Interviewer: The target is lipoate--protein ligase from Thorarchaeota archaeon, possibly just one domain of it: MRSSRQPEALQRISTLQTNGTSQGDTMKKADYKVSGGKMIRVKLDVRKRRIETIRILGDFFLHPEETINEIERALLKAPIDRDSLVVRIEAAIRKNNAVLIGAQPDDIAIAILMADGSV

The starting antibody Fv, numbered sequentially along its heavy chain (HC) and light chain (LC), is: VH: EVQLQQSGTVLARPGTSVKMSCKASGYIYYFEIFHWVKQRPGQGLEWIGSIKLSNGQTNYKQKFKGKAKLTAVTSASTAYMEVNSLTNEDSAVYYCTRGFSSGVFDYWGQGTLVTVSA VL: DIQMTQTTSSLSASLGDRVTIGCRASQDIKLYLNWYQQKPDGAVRLLIYYASYLESGVPSRFSGSGSGTHFSLTISNLEQEDIGTYFCHQGRSLPYTFGSGTKLEIK

This is the structural model for those sequences.
């Protein structure tokens, strides 16, 4: 089932920040359209080249939907490096016996790197 | 839970071919990749190659190109390996295993013993 | 091809012991290192994936560590059921390759 499950994804997407009011560590953002797939949106705070906070949103399918919280948690303190991001995301998906459609773990890692400015 | 059931023991003569099967049951994603691994008696594990279940795309370790042929029947969730021109060096247990992302082999079949003798 | 080296081919230990099995890659494989157990009857199971993640259903006395080219598998509080051969395996680059294995025996 290609997901149009919007209730949770829409809630997360609608949490946009304005850049003009922040001082210091402004949240980094990226929107990444997966070729042949879905949209991934990332909001990211990085300290000392490691993820301090992260939110992942989009219209991709993830079941159980709660797995997104485990993915975000697994990414805390991760170095901003593609392989480290990919393995953490894949491990979280596997631990939760989750199904991800419309994006792959590598696509999420790319979106994070884009948000950070590393790609 | 995914289970991989392999075909039974084969006794074969040199110069012949053997075709063995690996049937997956349980929840299978269409992007699954199946791998074949060889183990000669008293020796370690050697990767032969892989096949993507959905489209039949294969990769082979160089020494097995032309020696092993991987095919799949997607509707039956079954992968096949044919080993040709059998010699004593082909006597081994052959495992099939499922490749979860980035080469992690998370489910293994029970193995197919092939014995080649004159 | 990436060569995977397990310098210890056989290891004998007592119940309750802590053992560590090493594995070295001939080039950088990042975190793409997995550990498998082969039981005496030939059955193979995944223990650890991506260097340090424990597979579901595997006892927590198994742990993995390392990155790059040096990796280890640690088994604490050895139990009789832990007999078998342990293989490291790189999933970074084709062709995928295995270490030669470390056979664990319990005294």
């Amino acid at each position: 089932m290609r997901s149009s499950r919007q209730p949770e994804a829409l809630q997360r997407i609608s949490t946009l920040q304005t850049n003009g009011t922040s001082q210091g560590d402004t949240m980094k953002k990226a929107d990444y359209k997966v070729s042949g797939g879905k949209m991934i949106r990332v909001k990211l705070d990085v300290r000392k080249r490691r993820i301090e906070t992260i939110r992942i949103l989009g219209d991709f399918f993830l079941h159980p939907e709660e797995t997104i919280n485990e993915i975000e948690r697994a990414l805390l303190k991760a170095p901003i490096d593609r392989d480290s991001l990919v393995v953490r995301i894949e491990a979280a998906i596997r631990k939760n016996n989750a199904v991800l459609i419309g994006a792959q773990p590598d696509d999420i890692a790319i979106a994070i790197l884009m948000a950070d400015g590393s790609v | 839970e995914v289970q991989l059931q392999q075909s039974g023991t084969v006794l074969a003569r040199p110069g012949t071919s053997v075709k063995m099967s690996c049937k997956a049951s349980g929840y299978i994603y269409y992007f699954e990749i199946f791998h074949w691994v060889k183990q000669r008696p008293g020796q370690g594990l050697e990767w032969i190659g892989s096949i993507k279940l959905s489209n039949g795309q294969t990769n082979y370790k160089q020494k097995f190109k032309g020696k092993a042929k991987l095919t799949a029947v997607t509707s039956a969730s079954t992968a096949y390996m044919e080993v040709n021109s059998l010699t004593n060096e082909d006597s081994a247990v052959y495992y099939c295993t499922r490749g979860f992302s980035s080469g992690v082999f998370d489910y293994w079949g029970q193995g197919t013993l092939v014995t080649v003798s004159a | 091809d990436i060569q995977m080296t397990q310098t210890t081919s056989s290891l004998s230990a007592s119940l309750g012991d802590r053992v560590t099995i090493g594995c070295r890659a001939s080039q950088d494989i990042k975190l793409y290192l997995n550990w498998y157990q082969q039981k005496p009857d030939g059955a193979v199971r995944l223990l650890i994936y991506y260097a340090s993640y424990l597979e579901s259903g595997v006892p927590s006395r198994f742990s993995g560590s390392g990155s790059g080219t040096h990796f280890s598998l640690t088994i604490s509080n050895l139990e009789q059921e832990d007999i078998g051969t342990y293989f490291c395996h790189q999933g970074r680059s084709l062709p995928y390759t295995f270490g030669s294995g470390t056979k664990l025996e319990i005294k």

Designer: All the structures and outcomes here are computed predictions, not measurements.

Interviewer: Take HC Y29->F, in CDR-H1. The tyrosine rests against the target's V99. What happens?

Designer: Predicted stability is about the same, so the starting design remains the incumbent. The phenylalanine has no lasting target contact, while HC S102 gains a hydrogen bond to the target's E90.

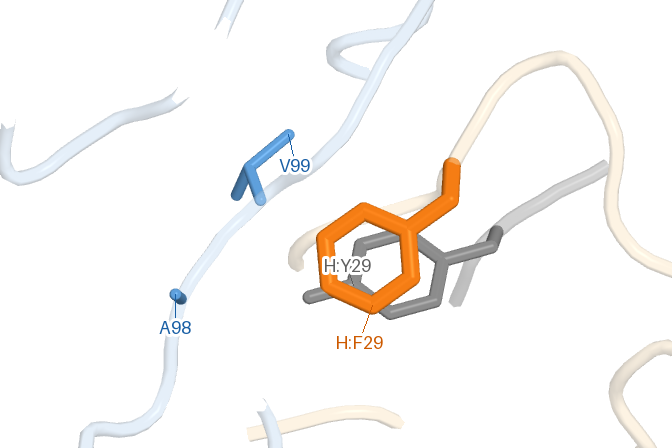
HC Y29->F near target A98 and V99, with the old side chain gray, the new one orange and the target blue. Each close-up shows one of several predicted models, with close polar atoms joined by dashes; only those that persist from model to model count as bonds in the text.

Interviewer: And HC Y107->F, in CDR-H3, where the tyrosine has no consistent target contact?

Designer: It is predicted to stabilize the complex and becomes the incumbent. The phenylalanine only grazes target R94, too little to explain the gain.

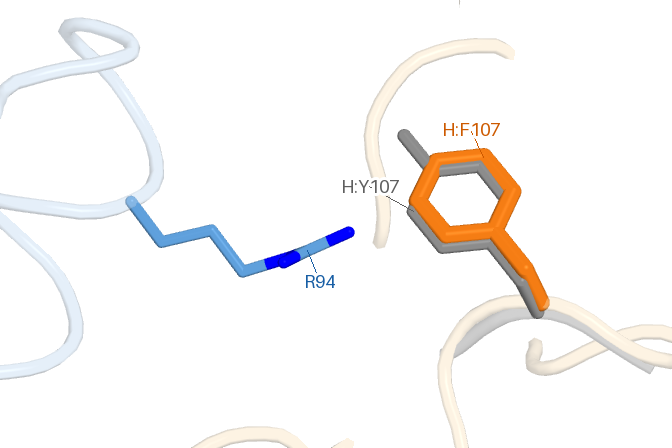
HC Y107->F with target R94.

Interviewer: HC F100, in the same loop, lies against target R94. What about HC F100->G?

Designer: That variant is predicted to destabilize the complex and is dropped. Glycine makes no steady contact, the binder shifts, and HC S101 loses its hydrogen bond to target E90. The ring probably supports the loop by covering the arginine's long side chain.

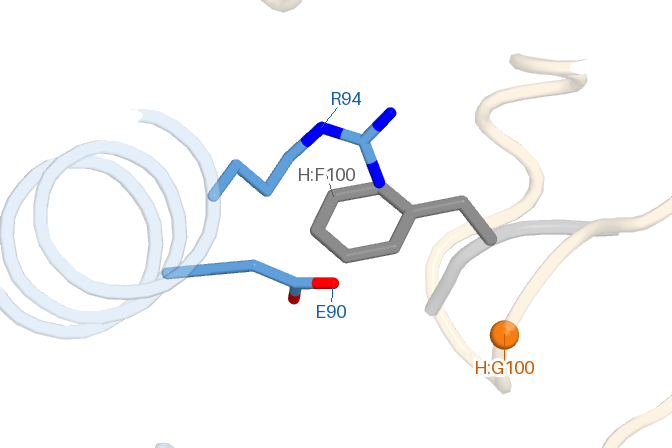
HC F100->G with target E90 and R94.

Interviewer: LC Y49 is a framework residue touching target A91 and R94. How does LC Y49->R fare?

Designer: It is predicted to destabilize the complex greatly, and no reliable binding arrangement emerges. Plausibly, swapping a flat ring for a positive charge beside R94 costs packing and adds repulsion.

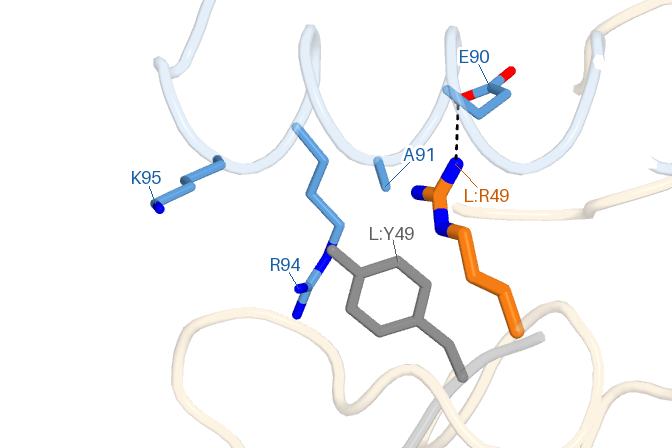
LC Y49->R with target E90, A91, R94 and K95.

Interviewer: In CDR-L1, LC Y32 hydrogen-bonds to target D83 and packs against D83 and V87. What does LC Y32->W do?

Designer: A large destabilization is predicted. Tryptophan keeps the bond to D83 but touches V86 instead of V87, and the binder moves. The larger ring may not fit the tyrosine's place.

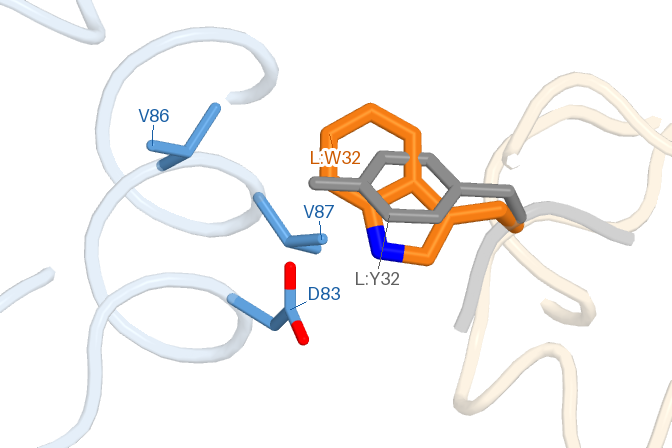
LC Y32->W with target D83, V86 and V87.

Interviewer: Consider HC F107->S, replacing the ring that grazes target R94.

Designer: This is predicted to destabilize the complex, so phenylalanine stays. Serine has no steady contact and the binder repositions. Since both aromatic residues do better, a ring here may help shape the loop's base.

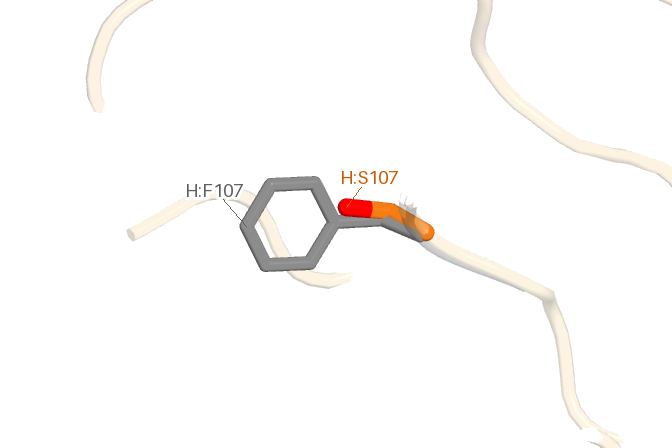
HC F107->S, with the old binder laid onto the new pose and no target residue close enough to draw.

Interviewer: LC Y50, in CDR-L2, packs against target V87 and E90 and hydrogen-bonds to E90. What comes of LC Y50->F?

Designer: The substitution is predicted to stabilize the complex, giving a new incumbent. The ring keeps both packing contacts without the hydrogen bond. The binder shifts, and HC F100 now also reaches target E90, I93 and Q104. That extra packing may outweigh the polar losses, which include the HC S101 bond to E90 and the LC K30 salt bridge to D83.

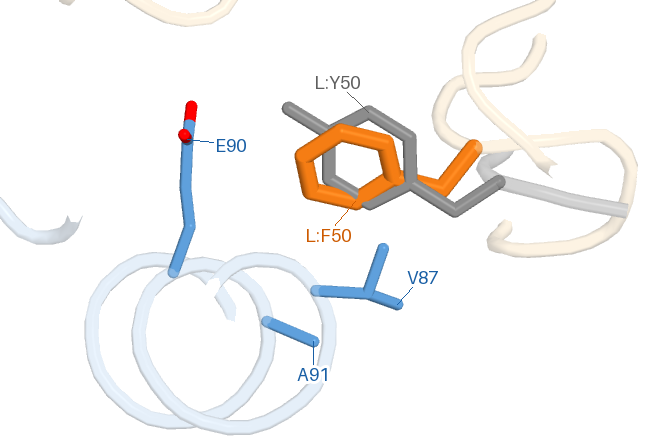
LC Y50->F with target V87, E90 and A91.

Interviewer: So HC F100 now touches target E90, I93, R94, Q104 and P105. And HC F100->W?

Designer: Tryptophan is predicted to stabilize the complex further and is carried forward. The binder moves again, leaving the new ring on just E90 and R94, while LC Y32 gains packing on target V87. A broad ring may cover those long charged side chains well, though the contacts alone don't explain the gain.

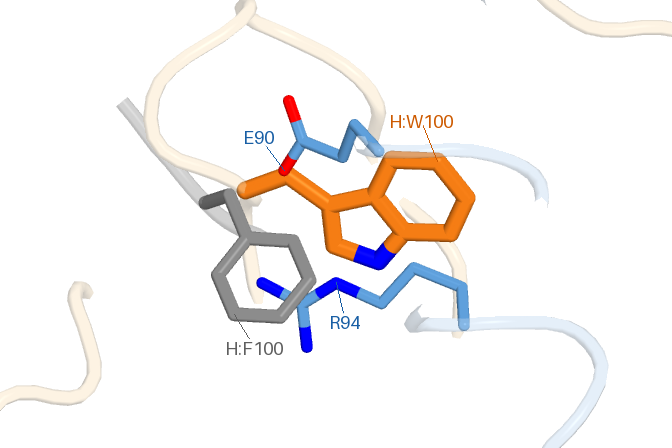
HC F100->W with target E90 and R94, the old binder laid onto the new pose.

Interviewer: Its neighbor HC S101 just brushes target E90 and Q104. What about HC S101->N?

Designer: Predicted stability hardly changes, and serine stays. Asparagine forms a hydrogen bond to Q104, but such a bond may do little more than replace one to water.

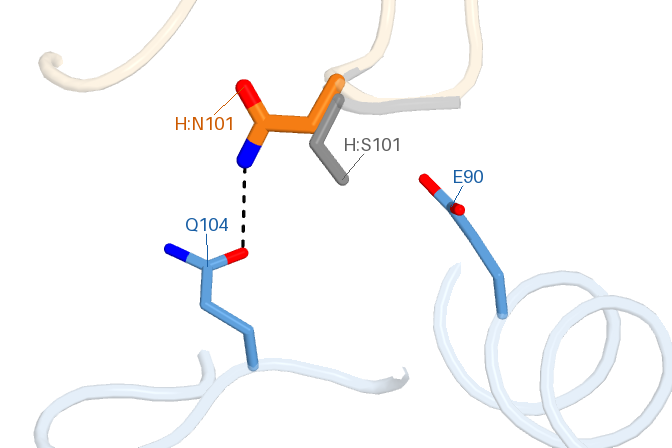
HC S101->N with target E90 and Q104.

Interviewer: HC I28, in CDR-H1, has no persistent target contact. Does HC I28->T matter?

Designer: It is predicted to leave the complex about as stable, so the incumbent stands. Threonine makes no steady contact either, which probably explains the indifference.

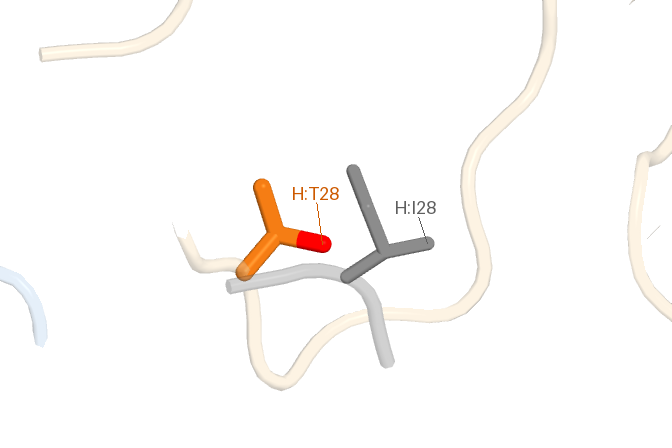
HC I28->T, with no target residue close enough to draw.

Interviewer: HC S102, in CDR-H3, hydrogen-bonds to target E90. How does HC S102->G come out?

Designer: It is predicted to destabilize the complex severely, with no dependable placement on the target. Glycine removes the hydroxyl and may also make the loop too flexible.

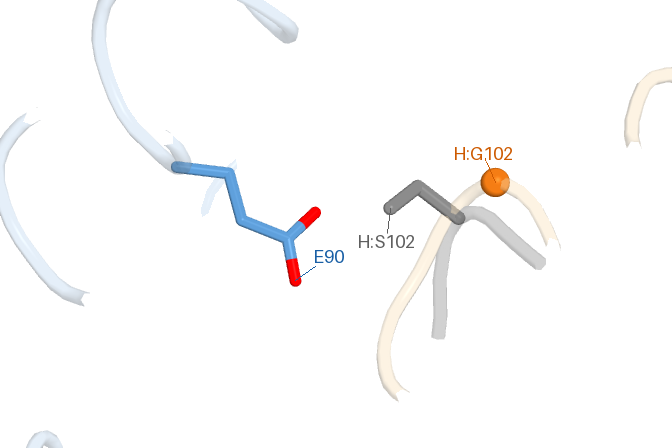
HC S102->G with target E90, the variant laid onto the earlier design's pose.

Interviewer: And HC S102->R, replacing that same E90-bonded serine?

Designer: The prediction is essentially level, and serine is retained. The binder shifts and arginine forms a salt bridge with the target's D106. HC S101 takes over the bond to E90, and the binder's own HC D106 pairs with target R94. Serine thus seems replaceable when other polar contacts compensate.

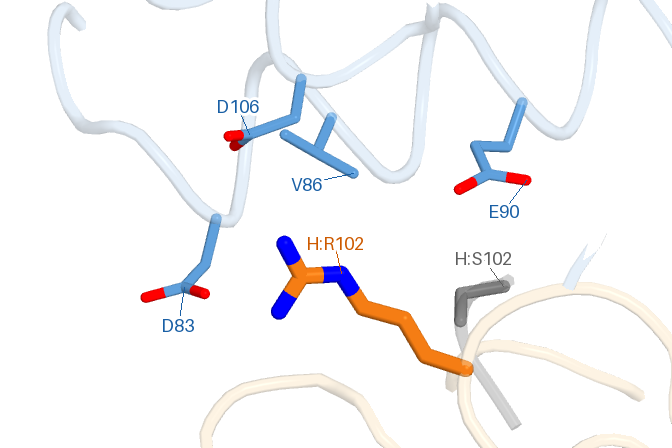
HC S102->R with target D83, V86, E90 and D106.

Interviewer: What of HC Y27->F, in CDR-H1? The tyrosine has no stable target contact in the incumbent.

Designer: No real change in stability is predicted, and it isn't kept. Phenylalanine also lacks steady contact, so the hydroxyl appears unimportant.

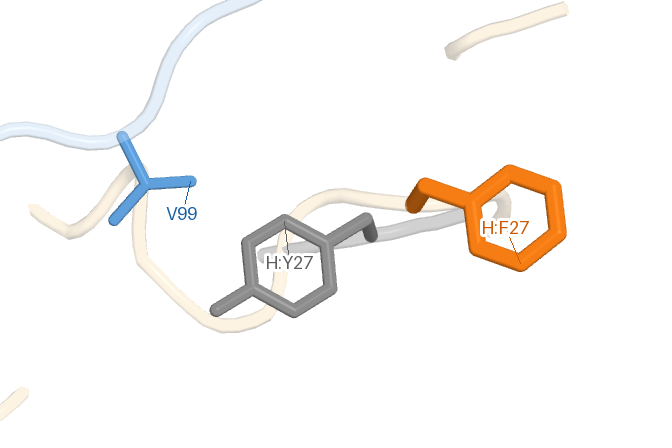
HC Y27->F with target V99.

Interviewer: Take LC Y32->L. The tyrosine still bonds to target D83 and packs against D83 and V87.

Designer: Leucine is predicted to destabilize the complex sharply. It touches only V87, the binder shifts, and HC S102 loses its bond to target E90. Taken with the tryptophan variant, this suggests the site needs both tyrosine's shape and its hydrogen bond.

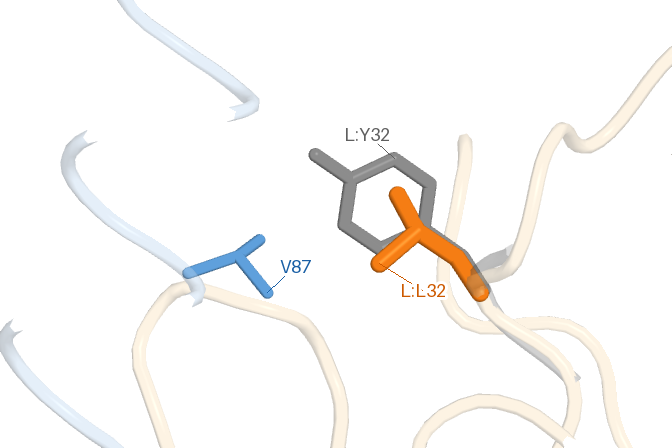
LC Y32->L with target V87, the old binder laid onto the new pose.

Interviewer: What does HC Y29->F do on the present incumbent, where the tyrosine lies against target V99?

Designer: Again, predicted stability is much the same, so tyrosine stays. This time phenylalanine keeps the V99 contact and HC Y27 joins it. Either ring seems adequate beside the valine.

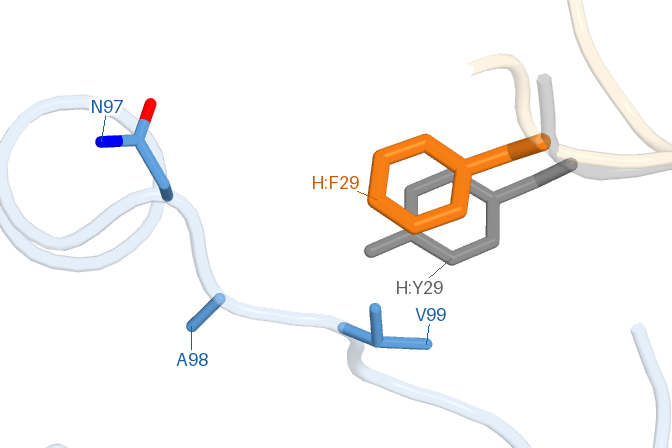
HC Y29->F with target N97, A98 and V99.

Interviewer: LC Y53, in CDR-L2, rests on target A91. What about LC Y53->D?

Designer: The variant is predicted to destabilize the complex heavily. Aspartate has no steady contact, and the binder moves, losing the HC S102 bond to target E90 and the LC K30 contact with D83. A short, charged side chain is probably a poor cover for alanine's methyl group.

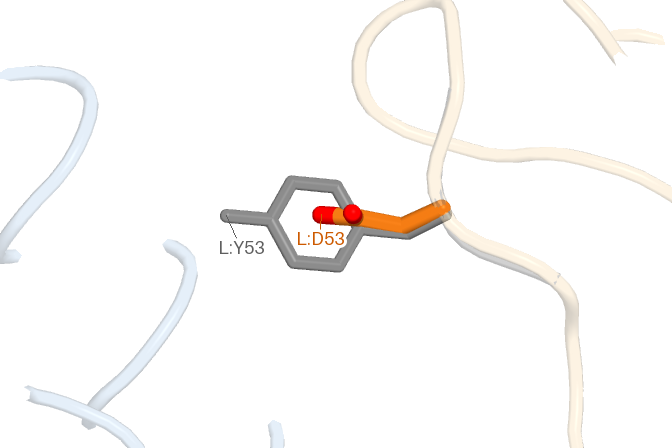
LC Y53->D, with the old binder laid onto the new pose and no target residue close enough to draw.

Interviewer: LC F50 sits against target V87 and E90. How does LC F50->M do?

Designer: Here the prediction is a major destabilization of the complex. Methionine holds only V87, and the binder shifts, again losing the HC S102 bond to E90. Tyrosine and phenylalanine both span V87 and E90, so a rigid, flat ring seems to matter beyond hydrophobicity.

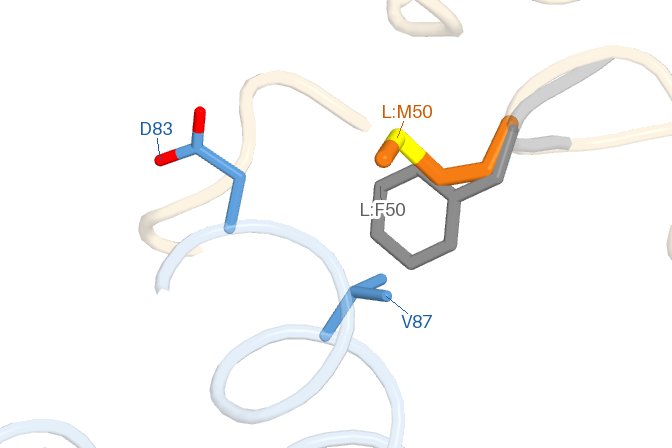
LC F50->M with target D83 and V87, the old binder laid onto the new pose.

Interviewer: Which design is best overall?

Designer: The one with HC F100->W/HC Y107->F/LC Y50->F. It is predicted to form a far more stable complex than the starting design, with a confidently modelled interface.

Its sequence is: VH: EVQLQQSGTVLARPGTSVKMSCKASGYIYYFEIFHWVKQRPGQGLEWIGSIKLSNGQTNYKQKFKGKAKLTAVTSASTAYMEVNSLTNEDSAVYYCTRGWSSGVFDFWGQGTLVTVSA VL: DIQMTQTTSSLSASLGDRVTIGCRASQDIKLYLNWYQQKPDGAVRLLIYFASYLESGVPSRFSGSGSGTHFSLTISNLEQEDIGTYFCHQGRSLPYTFGSGTKLEIK

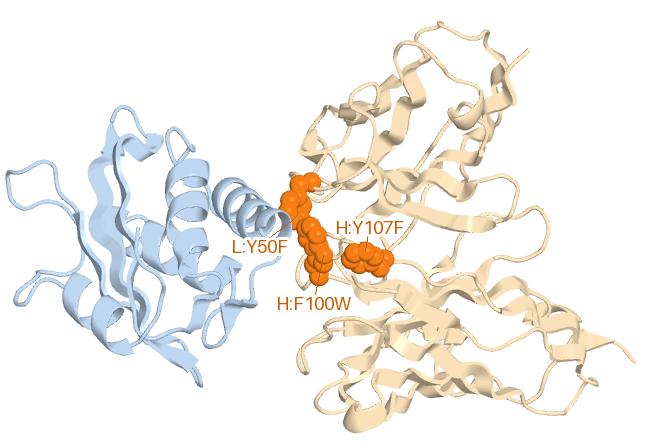
The whole final complex, with the target pale blue, the binder pale orange and the side chains that differ from the start as orange spheres.

Interviewer: What does this target want from a binder?

Designer: The predictions favor aromatic rings along the target's helical surface from D83 to R94. They favor tyrosine at LC 32 for D83 and V87, phenylalanine at LC 50 across V87 and E90, tyrosines at LC 49 and LC 53 over A91, and tryptophan at HC 100 against E90 and R94. Phenylalanine is preferred at HC 107 despite little direct contact.

Polar contacts complete the modelled interface: HC S102 hydrogen-bonds to target E90, and LC R92 forms a salt bridge with target D83. Additional hydrogen bonds don't necessarily help, and HC 27, 28, 29 and 101 tolerate the modest substitutions tried.

The predictions argue against glycine at HC 100 or HC 102, serine at HC 107, arginine at LC 49, aspartate at LC 53, methionine at LC 50, and either tryptophan or leucine at LC 32.